The target is endoribonuclease YbeY, with the sequence: MSFVTRWSAALWMLMNVIPASKLEISLQRGPGIARWPIATGRLRRWVRLALEDEPARLNLRLVGSEEARQLNRQWRQADKATNVLTFAYREQPPWDADIVFCLPVIEAECQRAELPIERHMAHLLIHGVLHARGMDHELASMAAVMEAREVALMSRLRMPDPYKAMDAGA

The starting nanobody has the sequence: QVQLVESGGGLVQAGGSLRLSCAASGFTFDGLMEAWYRQAPGKEREWVAAIMRFLGYTKYADSVKGRFTISRDNAKNTVYLQMNSLKPEDTAVYYCYVQGNRRYWGQGTQVTVSA

Predicted starting complex, target first:
């Protein structure tokens, strides 16, 4: 298909994915979840912030006790607690990912560390979106870069550094 | 000791079919995510298909929908990619990928589709 014809370009965009500005965010709740603990409009704004204007299709799912138990059983084989899991499908924009939040784990962390759920969720959501963008924290050097980005984005929300405010066991 | 081994690649004419296999050793596929990626010469690696057992669905790249099918056989600890109606554009090295407690990649298997 040629893009030299200007009126054909407009039709092409309607028939094809609009490349640089396409953003789709879906919010889902698993069985037994009455609502997200954060207003969904705020969640969507936090996602847009963490994407830093990159195009993406993201599905966010909040899971309850049964799904979290299943995830925790599998995740505990790695000796790591998880509160958010990211399944990234692309290695460049437009991003495509599923991000799963384990509500019972998140709530337990907030209670133990005496953290407001709003601050903890903002951090976990930013963390999950950075993973969807291909950032990784398994190597120490990569972890420092990712954590610095999380701190910067949290600061734009006027929220404190999550790594200095958290207990070691959180 | 964890290992993913792909097989089933080869040369096939356009319109033909191939079935790729990915056998796991050192762990059992446990239902987080199993996927296939591919990388053509001079291009970045791209996702092709995934099984999202925890989320209850399979997912495909737009370029392969309706032609490729991902599946698994738990008894054989193996993931498959059935590729039908192959096109020259499908020529690539195909990689098996598993995301569980860690991320694992296979060594890749070459698929070449001739016109």
């Amino acid at each position: 298909m040629s893009f030299v014809t200007r009126w054909s370009a407009a039709l092409w965009m309607l028939m094809n994915v609009i490349p640089a500005s396409k953003l789709e965010i879906s919010l889902q709740r698993g069985p037994g979840i009455a609502r997200w603990p954060i207003a969904t409009g705020r969640l969507r704004r936090w996602v847009r912030l963490a994407l830093e204007d990159e195009p993406a299709r993201l599905n966010l799912r909040l899971v309850g006790s049964e799904e979290a138990r299943q995830l925790n059983r599998q995740w505990r084989q790695a000796d790591k607690a998880t509160n958010v899991l990211t399944f990234a499908y692309r290695e460049q924009p437009p991003w495509d990912a599923d991000i799963v939040f384990c509500l019972p784990v998140i709530e337990a962390e907030c209670q133990r560390a005496e953290l407001p759920i709003e601050r903890h969720m903002a951090h976990l959501l930013i963390h999950g979106v950075l993973h969807a963008r291909g950032m990784d924290h398994e190597l120490a050097s990569m972890a420092a870069v990712m954590e610095a980005r999380e701190v910067a984005l949290m600061s734009r929300l006027r929220m404190p550094d999550p790594y200095k405010a958290m207990d070691a066991g959180a | 000791q964890v290992q993913l081994v792909e097989s089933g690649g080869g040369l096939v004419q356009a319109g033909g079919s191939l079935r790729l296999s990915c056998a796991a050793s050192g762990f059992t596929f446990d239902g987080l995510m199993e996927a296939w990626y591919r990388q053509a010469p001079g291009k970045e690696r791209e996702w092709v298909a995934a099984i999202m057992r925890f989320l209850g669905y399979t997912k495909y790249a737009d370029s392969v929908k309706g032609r490729f099918t991902i599946s698994r056989d738990n008894a054989k600890n193996t993931v498959y990619l059935q590729m039908n109606s192959l096109k020259p554009e499908d020529t690539a090295v195909y990689y098996c990928y598993v995301q569980g407690n860690r991320r694992y990649w296979g060594q890749g298997t070459q698929v070449t589709v001739s016109a």

All structures and binding outcomes described here are computational predictions, not experimental measurements.

The first round makes the binder mutations D30A and M33E. D30 grazes target Q74, while M33 rests against target F87 and Y89. The calculation disfavors the pair. No reliable pose emerges, possibly because a charged glutamate is costly to bury against aromatic rings.

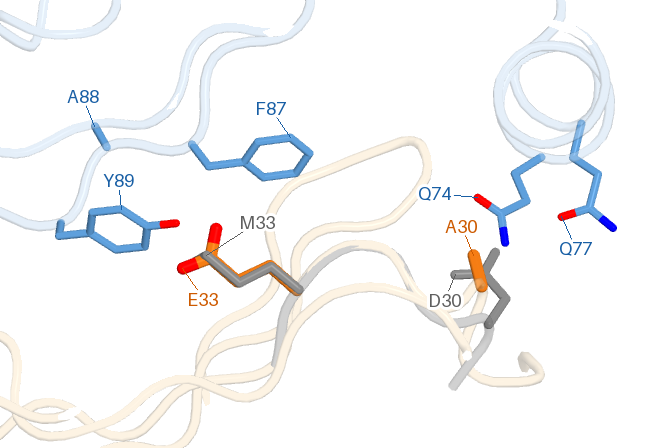
M33E and D30A overlaid on the parent's pose near target Q74, F87 and Y89, with old side chains gray, new ones orange and target residues blue. The close-ups each come from a single predicted structure, whose polar contacts are dashed; the text follows the consensus of the predictions, so the two can differ.

Round two combines D30T, M52T and L55K. Binder D30 brushes target Q74, M52 contacts target F87 and Y89, and L55 meets target D98. Binding is predicted to weaken. The variant cannot be placed confidently, though threonine may be too short to reach the rings.

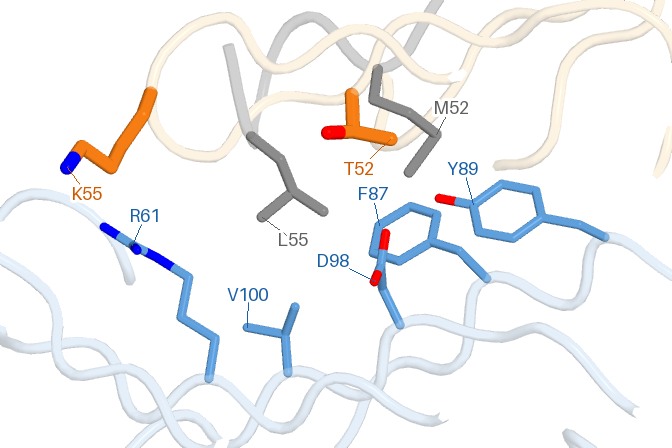
M52T and L55K near target F87, Y89 and D98.

In round three, L55I and N101A alter residues lying against target D98 and A78, respectively. This variant is also disfavored, and without a dependable pose the contacts offer no explanation.

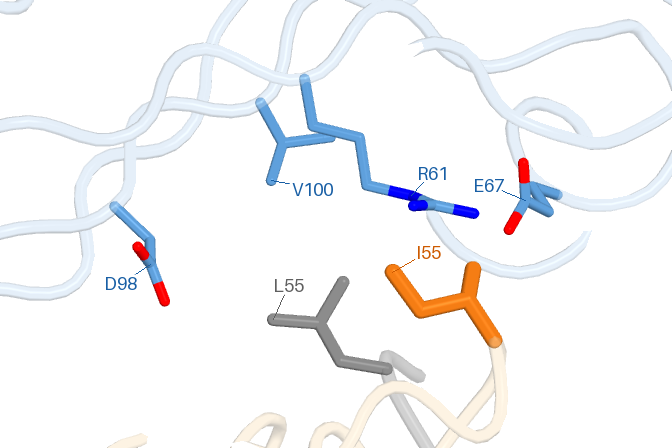
L55I among target R61, E67, D98 and V100.

Round four pairs F29V, at a position with no stable contact, with N101S, at the one touching target A78. The calculation strongly favors the pair, and this variant becomes the parent. V29 grazes target Q74, and S101 target W75 and Q77. Elsewhere, binder L32 gains target L71 and L55 gains target E67, while M52 loses target Y89 and F54 loses target L71. The benefit may come from resettled loops, but neither mutation can be credited alone.

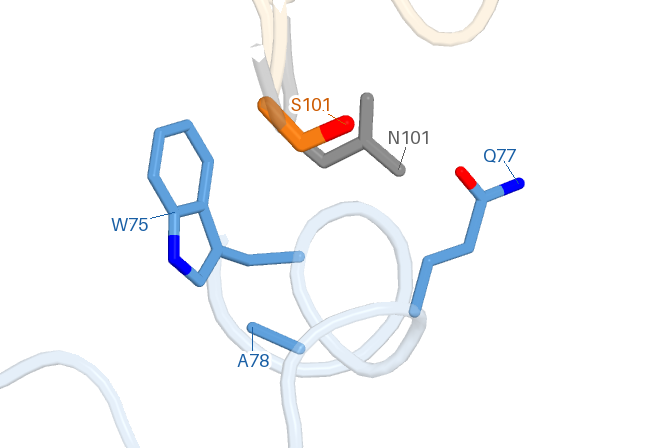
N101S beside target W75, Q77 and A78.

Round five introduces D30K, G31V and K59R. Binder D30 skims target Q74, G31 has no regular partner, and K59 lies against target Y89 while forming salt bridges with target D96 and D98. The set is predicted to weaken binding. The pose shifts, with K30 hydrogen bonding to the target's Q74 backbone and R59 keeping only target D98. The partners lost at position 59, and binder L32's departure from target L71 and Q74, may outweigh the gains.

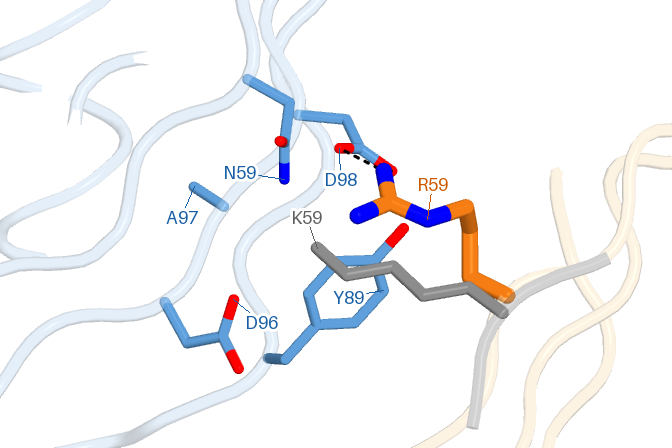
K59R with target Y89, D96 and D98.

Round six makes D30N and the reversion S101N, where the parent lightly touches target Q74, W75 and Q77. The calculation disfavors the change. The same faint contacts persist, leaving the difference unexplained.

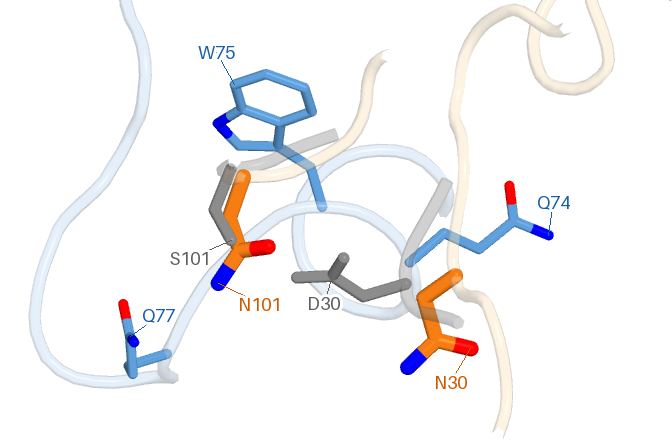
S101N and D30N near target Q74, W75 and Q77.

G31P, R53N and G100F follow in round seven. Of the original residues, only G100 reaches the target, brushing its W75. Predicted binding weakens. The replacements make only glancing contacts, and despite some gains elsewhere, binder L55 loses target E67 and V100 and K59 loses its salt bridge to target D98. Replacing two flexible glycines may constrain the loops.

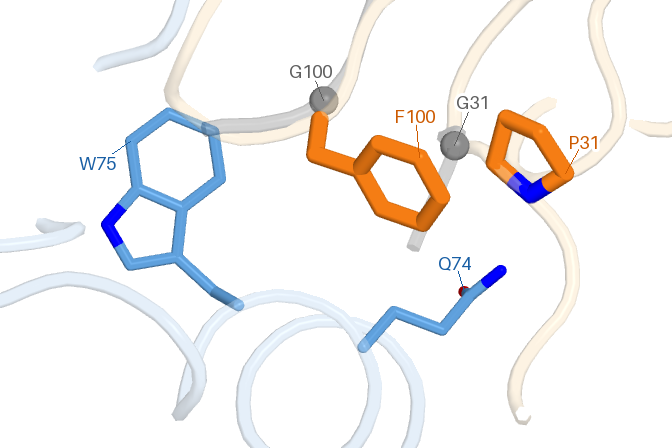
G100F and G31P beside target Q74 and W75.

Round eight combines D30N, at the light contact with target Q74, and L55V, where leucine rests on target E67 and V100. The pair is strongly disfavored by the calculation. No trustworthy pose results; valine's shorter, β-branched side chain may fit poorly, although its effect is not isolated.

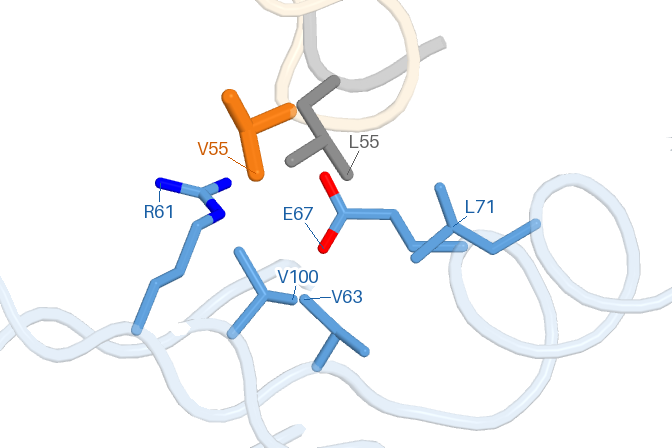
L55V overlaid on the parent's pose near target R61, E67 and V100.

In round nine, M33Y replaces the methionine against target F87 and Y89, and R103Y an arginine with no stable contact in this parent. Binding is predicted to weaken sharply. The pose is uncertain, but a rigid ring may crowd a space that flexible methionine can fill.

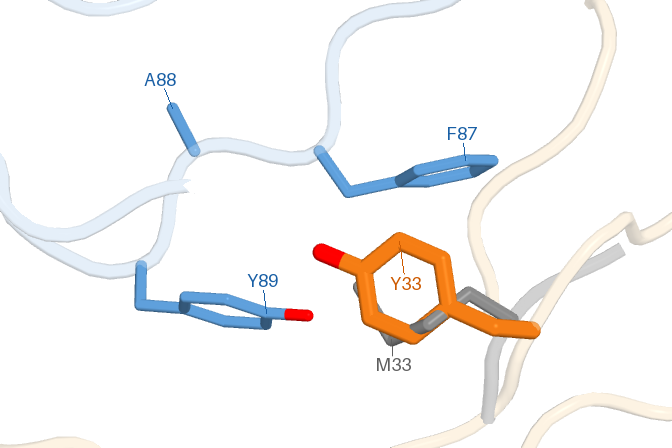
M33Y overlaid on the parent's pose beside target F87, A88 and Y89.

Round ten brings D30E, M52N and G100S. Binder M52 contacts target F87, while D30 and G100 graze target Q74 and W75, respectively. The calculation strongly favors the set, and all three are carried forward. E30 and S100 remain peripheral, whereas N52 hydrogen bonds to target Y89. In the binder framework, Y37 gains target Y89 and E91, and the R45 backbone bonds to target Q92. These additions plausibly outweigh contacts lost by binder L55 and K59.

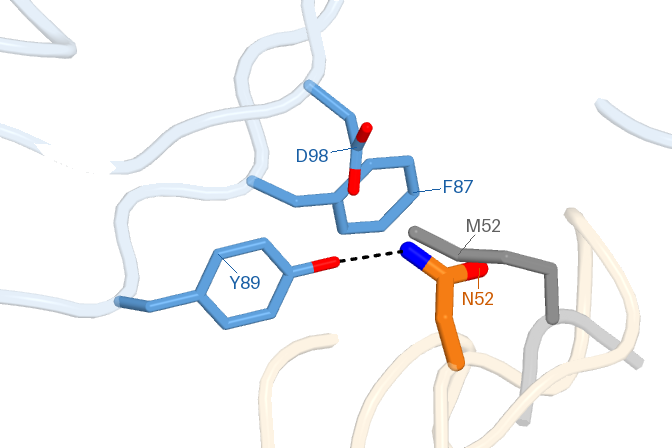
M52N with target F87, Y89 and D98.

Round eleven makes F54R, S101G and R103N. In the parent, F54 nestles among target E67, L71, F87 and V100, S101 meets target W75 and Q77, and R103 forms a salt bridge with target E138. Much weaker binding is predicted. There is no reliable pose, perhaps because a charge enters a largely hydrophobic patch as a salt bridge is removed.

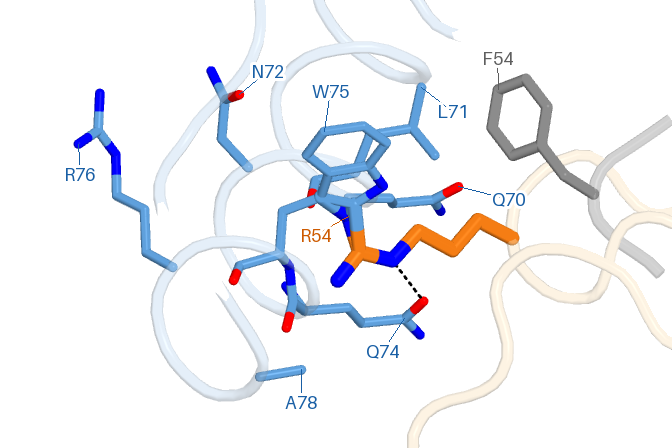
F54R with target L71, Q74 and W75.

In round twelve, G31A changes a residue without a steady partner, and Y57H one that hydrogen bonds to target D98. The pair is predicted to strengthen binding and joins the parent. H57 keeps the bond, A31 still lacks a stable contact, and binder L55 regains target V100. The smaller ring may let its neighbors settle, or alanine may steady its loop.

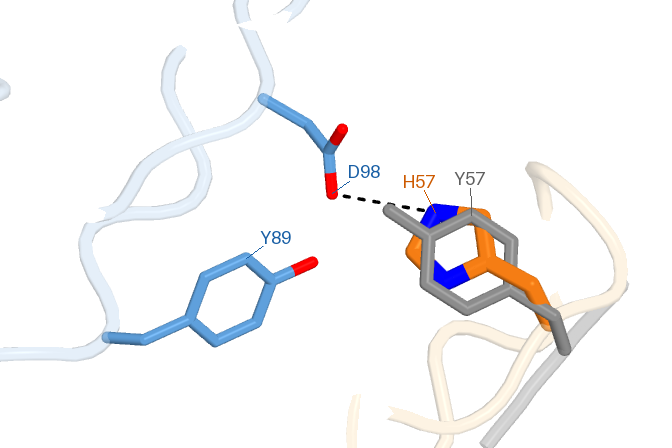
Y57H beside target Y89 and D98.

Round thirteen couples M33W, at the contact with target F87 and Y89, to S100G, at the light touch on target W75. The calculation heavily disfavors this variant and cannot place it confidently. As with tyrosine, excess bulk at binder position 33 is a plausible cause.

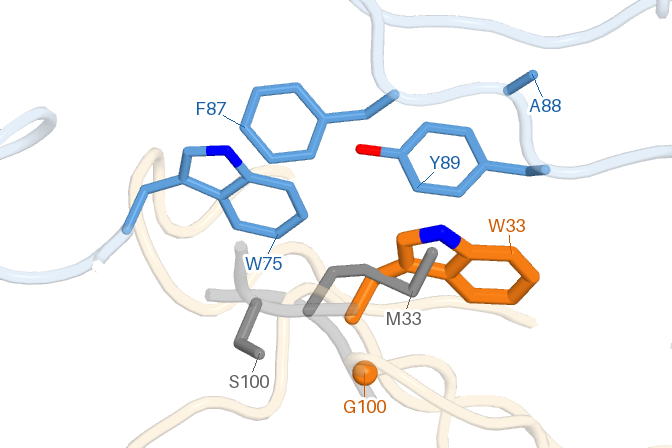
M33W and S100G near target W75, F87 and Y89.

Round fourteen introduces N52I and R103H. Binder N52 touches target F87 and hydrogen bonds to target Y89, while R103 now has no persistent contact. Predicted binding falls steeply. I52 touches both rings but cannot make the bond; binder Y37 also loses its bond to the target's Y89 backbone, and L32 leaves target L71 and W75. Together with round ten, this suggests that hydrophobic contact at position 52 is no substitute for the hydrogen bond.

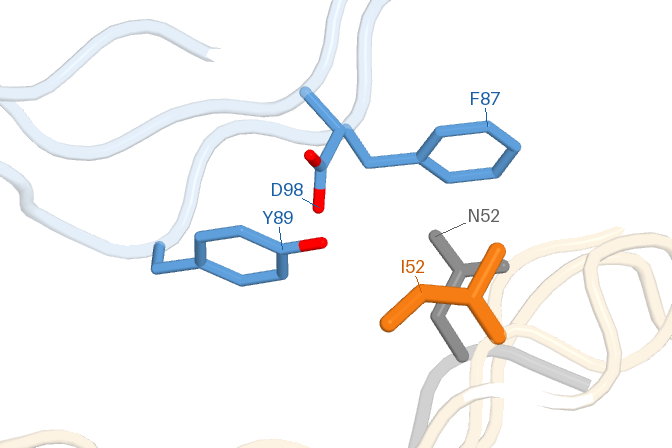
N52I with target F87, Y89 and D98.

In round fifteen, L32H replaces a leucine lying against target L71, W75 and F87, and L55I one against target D98 and V100. The pair is strongly disfavored by the calculation. H32 retains only target F87, I55 trades target V100 for R61, and some framework contacts disappear. Polar histidine probably suits the hydrophobic patch less well, though L55I also appeared in a disfavored variant earlier.

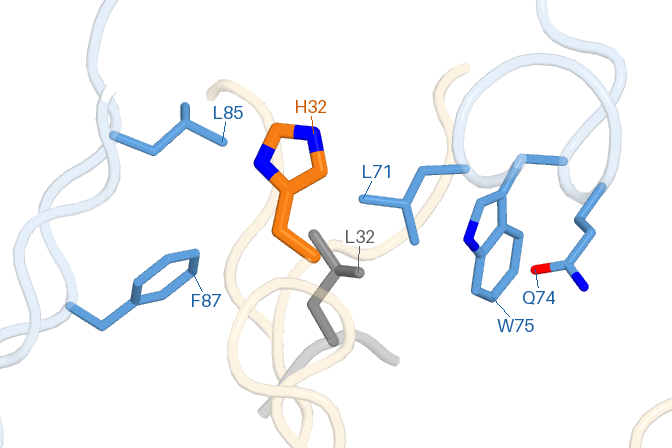
L32H among target L71, W75 and F87.

Round sixteen makes Q99Y and S100I. Binder Q99 lies against target W75 and F87 and hydrogen bonds to the target's T86 backbone, while S100 skims target W75. The mutations are predicted to weaken binding greatly. Neither new residue holds a contact, suggesting that the bulkier pair cannot reproduce glutamine's fit against the strand.

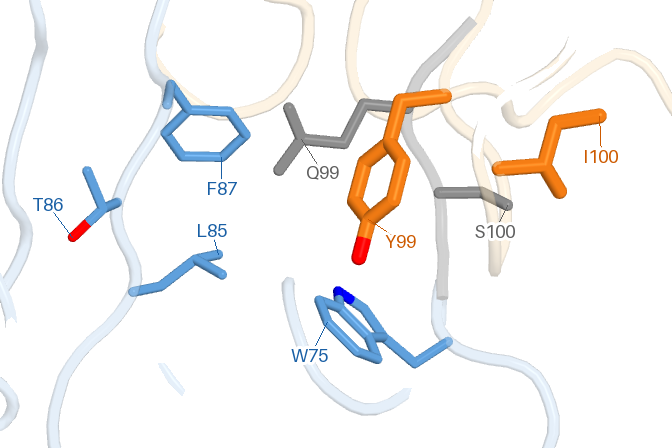
Q99Y and S100I near target W75, T86 and F87.

The best design is therefore that of round twelve, which carries F29V, D30E, G31A, M52N, Y57H, G100S and N101S. It has a confidently modelled interface and is strongly favored over the start. Its sequence is: QVQLVESGGGLVQAGGSLRLSCAASGFTVEALMEAWYRQAPGKEREWVAAINRFLGHTKYADSVKGRFTISRDNAKNTVYLQMNSLKPEDTAVYYCYVQSSRRYWGQGTQVTVSA

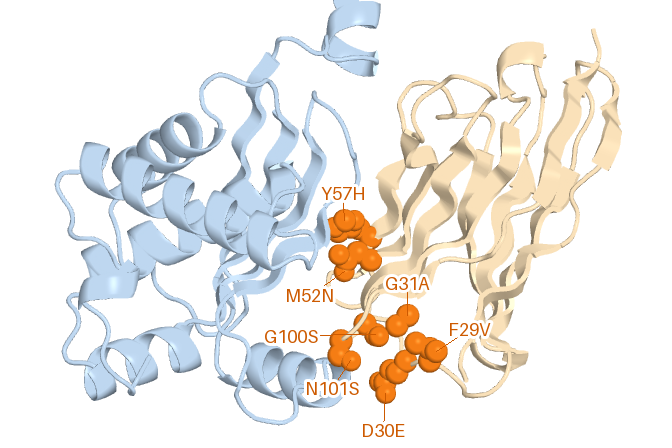
The whole final complex, with the target pale blue, the binder pale orange and side chains that differ from the start as orange spheres.

Against YbeY, the predictions favor hydrophobic coverage joined to well-placed hydrogen bonds. Binder L32 and M33 cover the target's L71, W75, F87 and Y89, and binder F54 and L55 extend that coverage to target V100. Amides suit binder positions 52 and 99, bonding to target Y89 and the T86 backbone. Target D98 and D96 are met by a hydrogen-bonding histidine at 57 and a lysine at 59. The binder framework contributes too, with Y37, E44, R45 and W47 engaging the target loop from Y89 to Q92.

Because mutations always came in groups, preferences at single positions remain inferences. With that caution, the predictions favor keeping serine at binder positions 100 and 101, and avoiding acidic or aromatic residues at 33, polar or charged ones at 32 and 54, β-branching at 52 and 55, and a bulky ring at 99.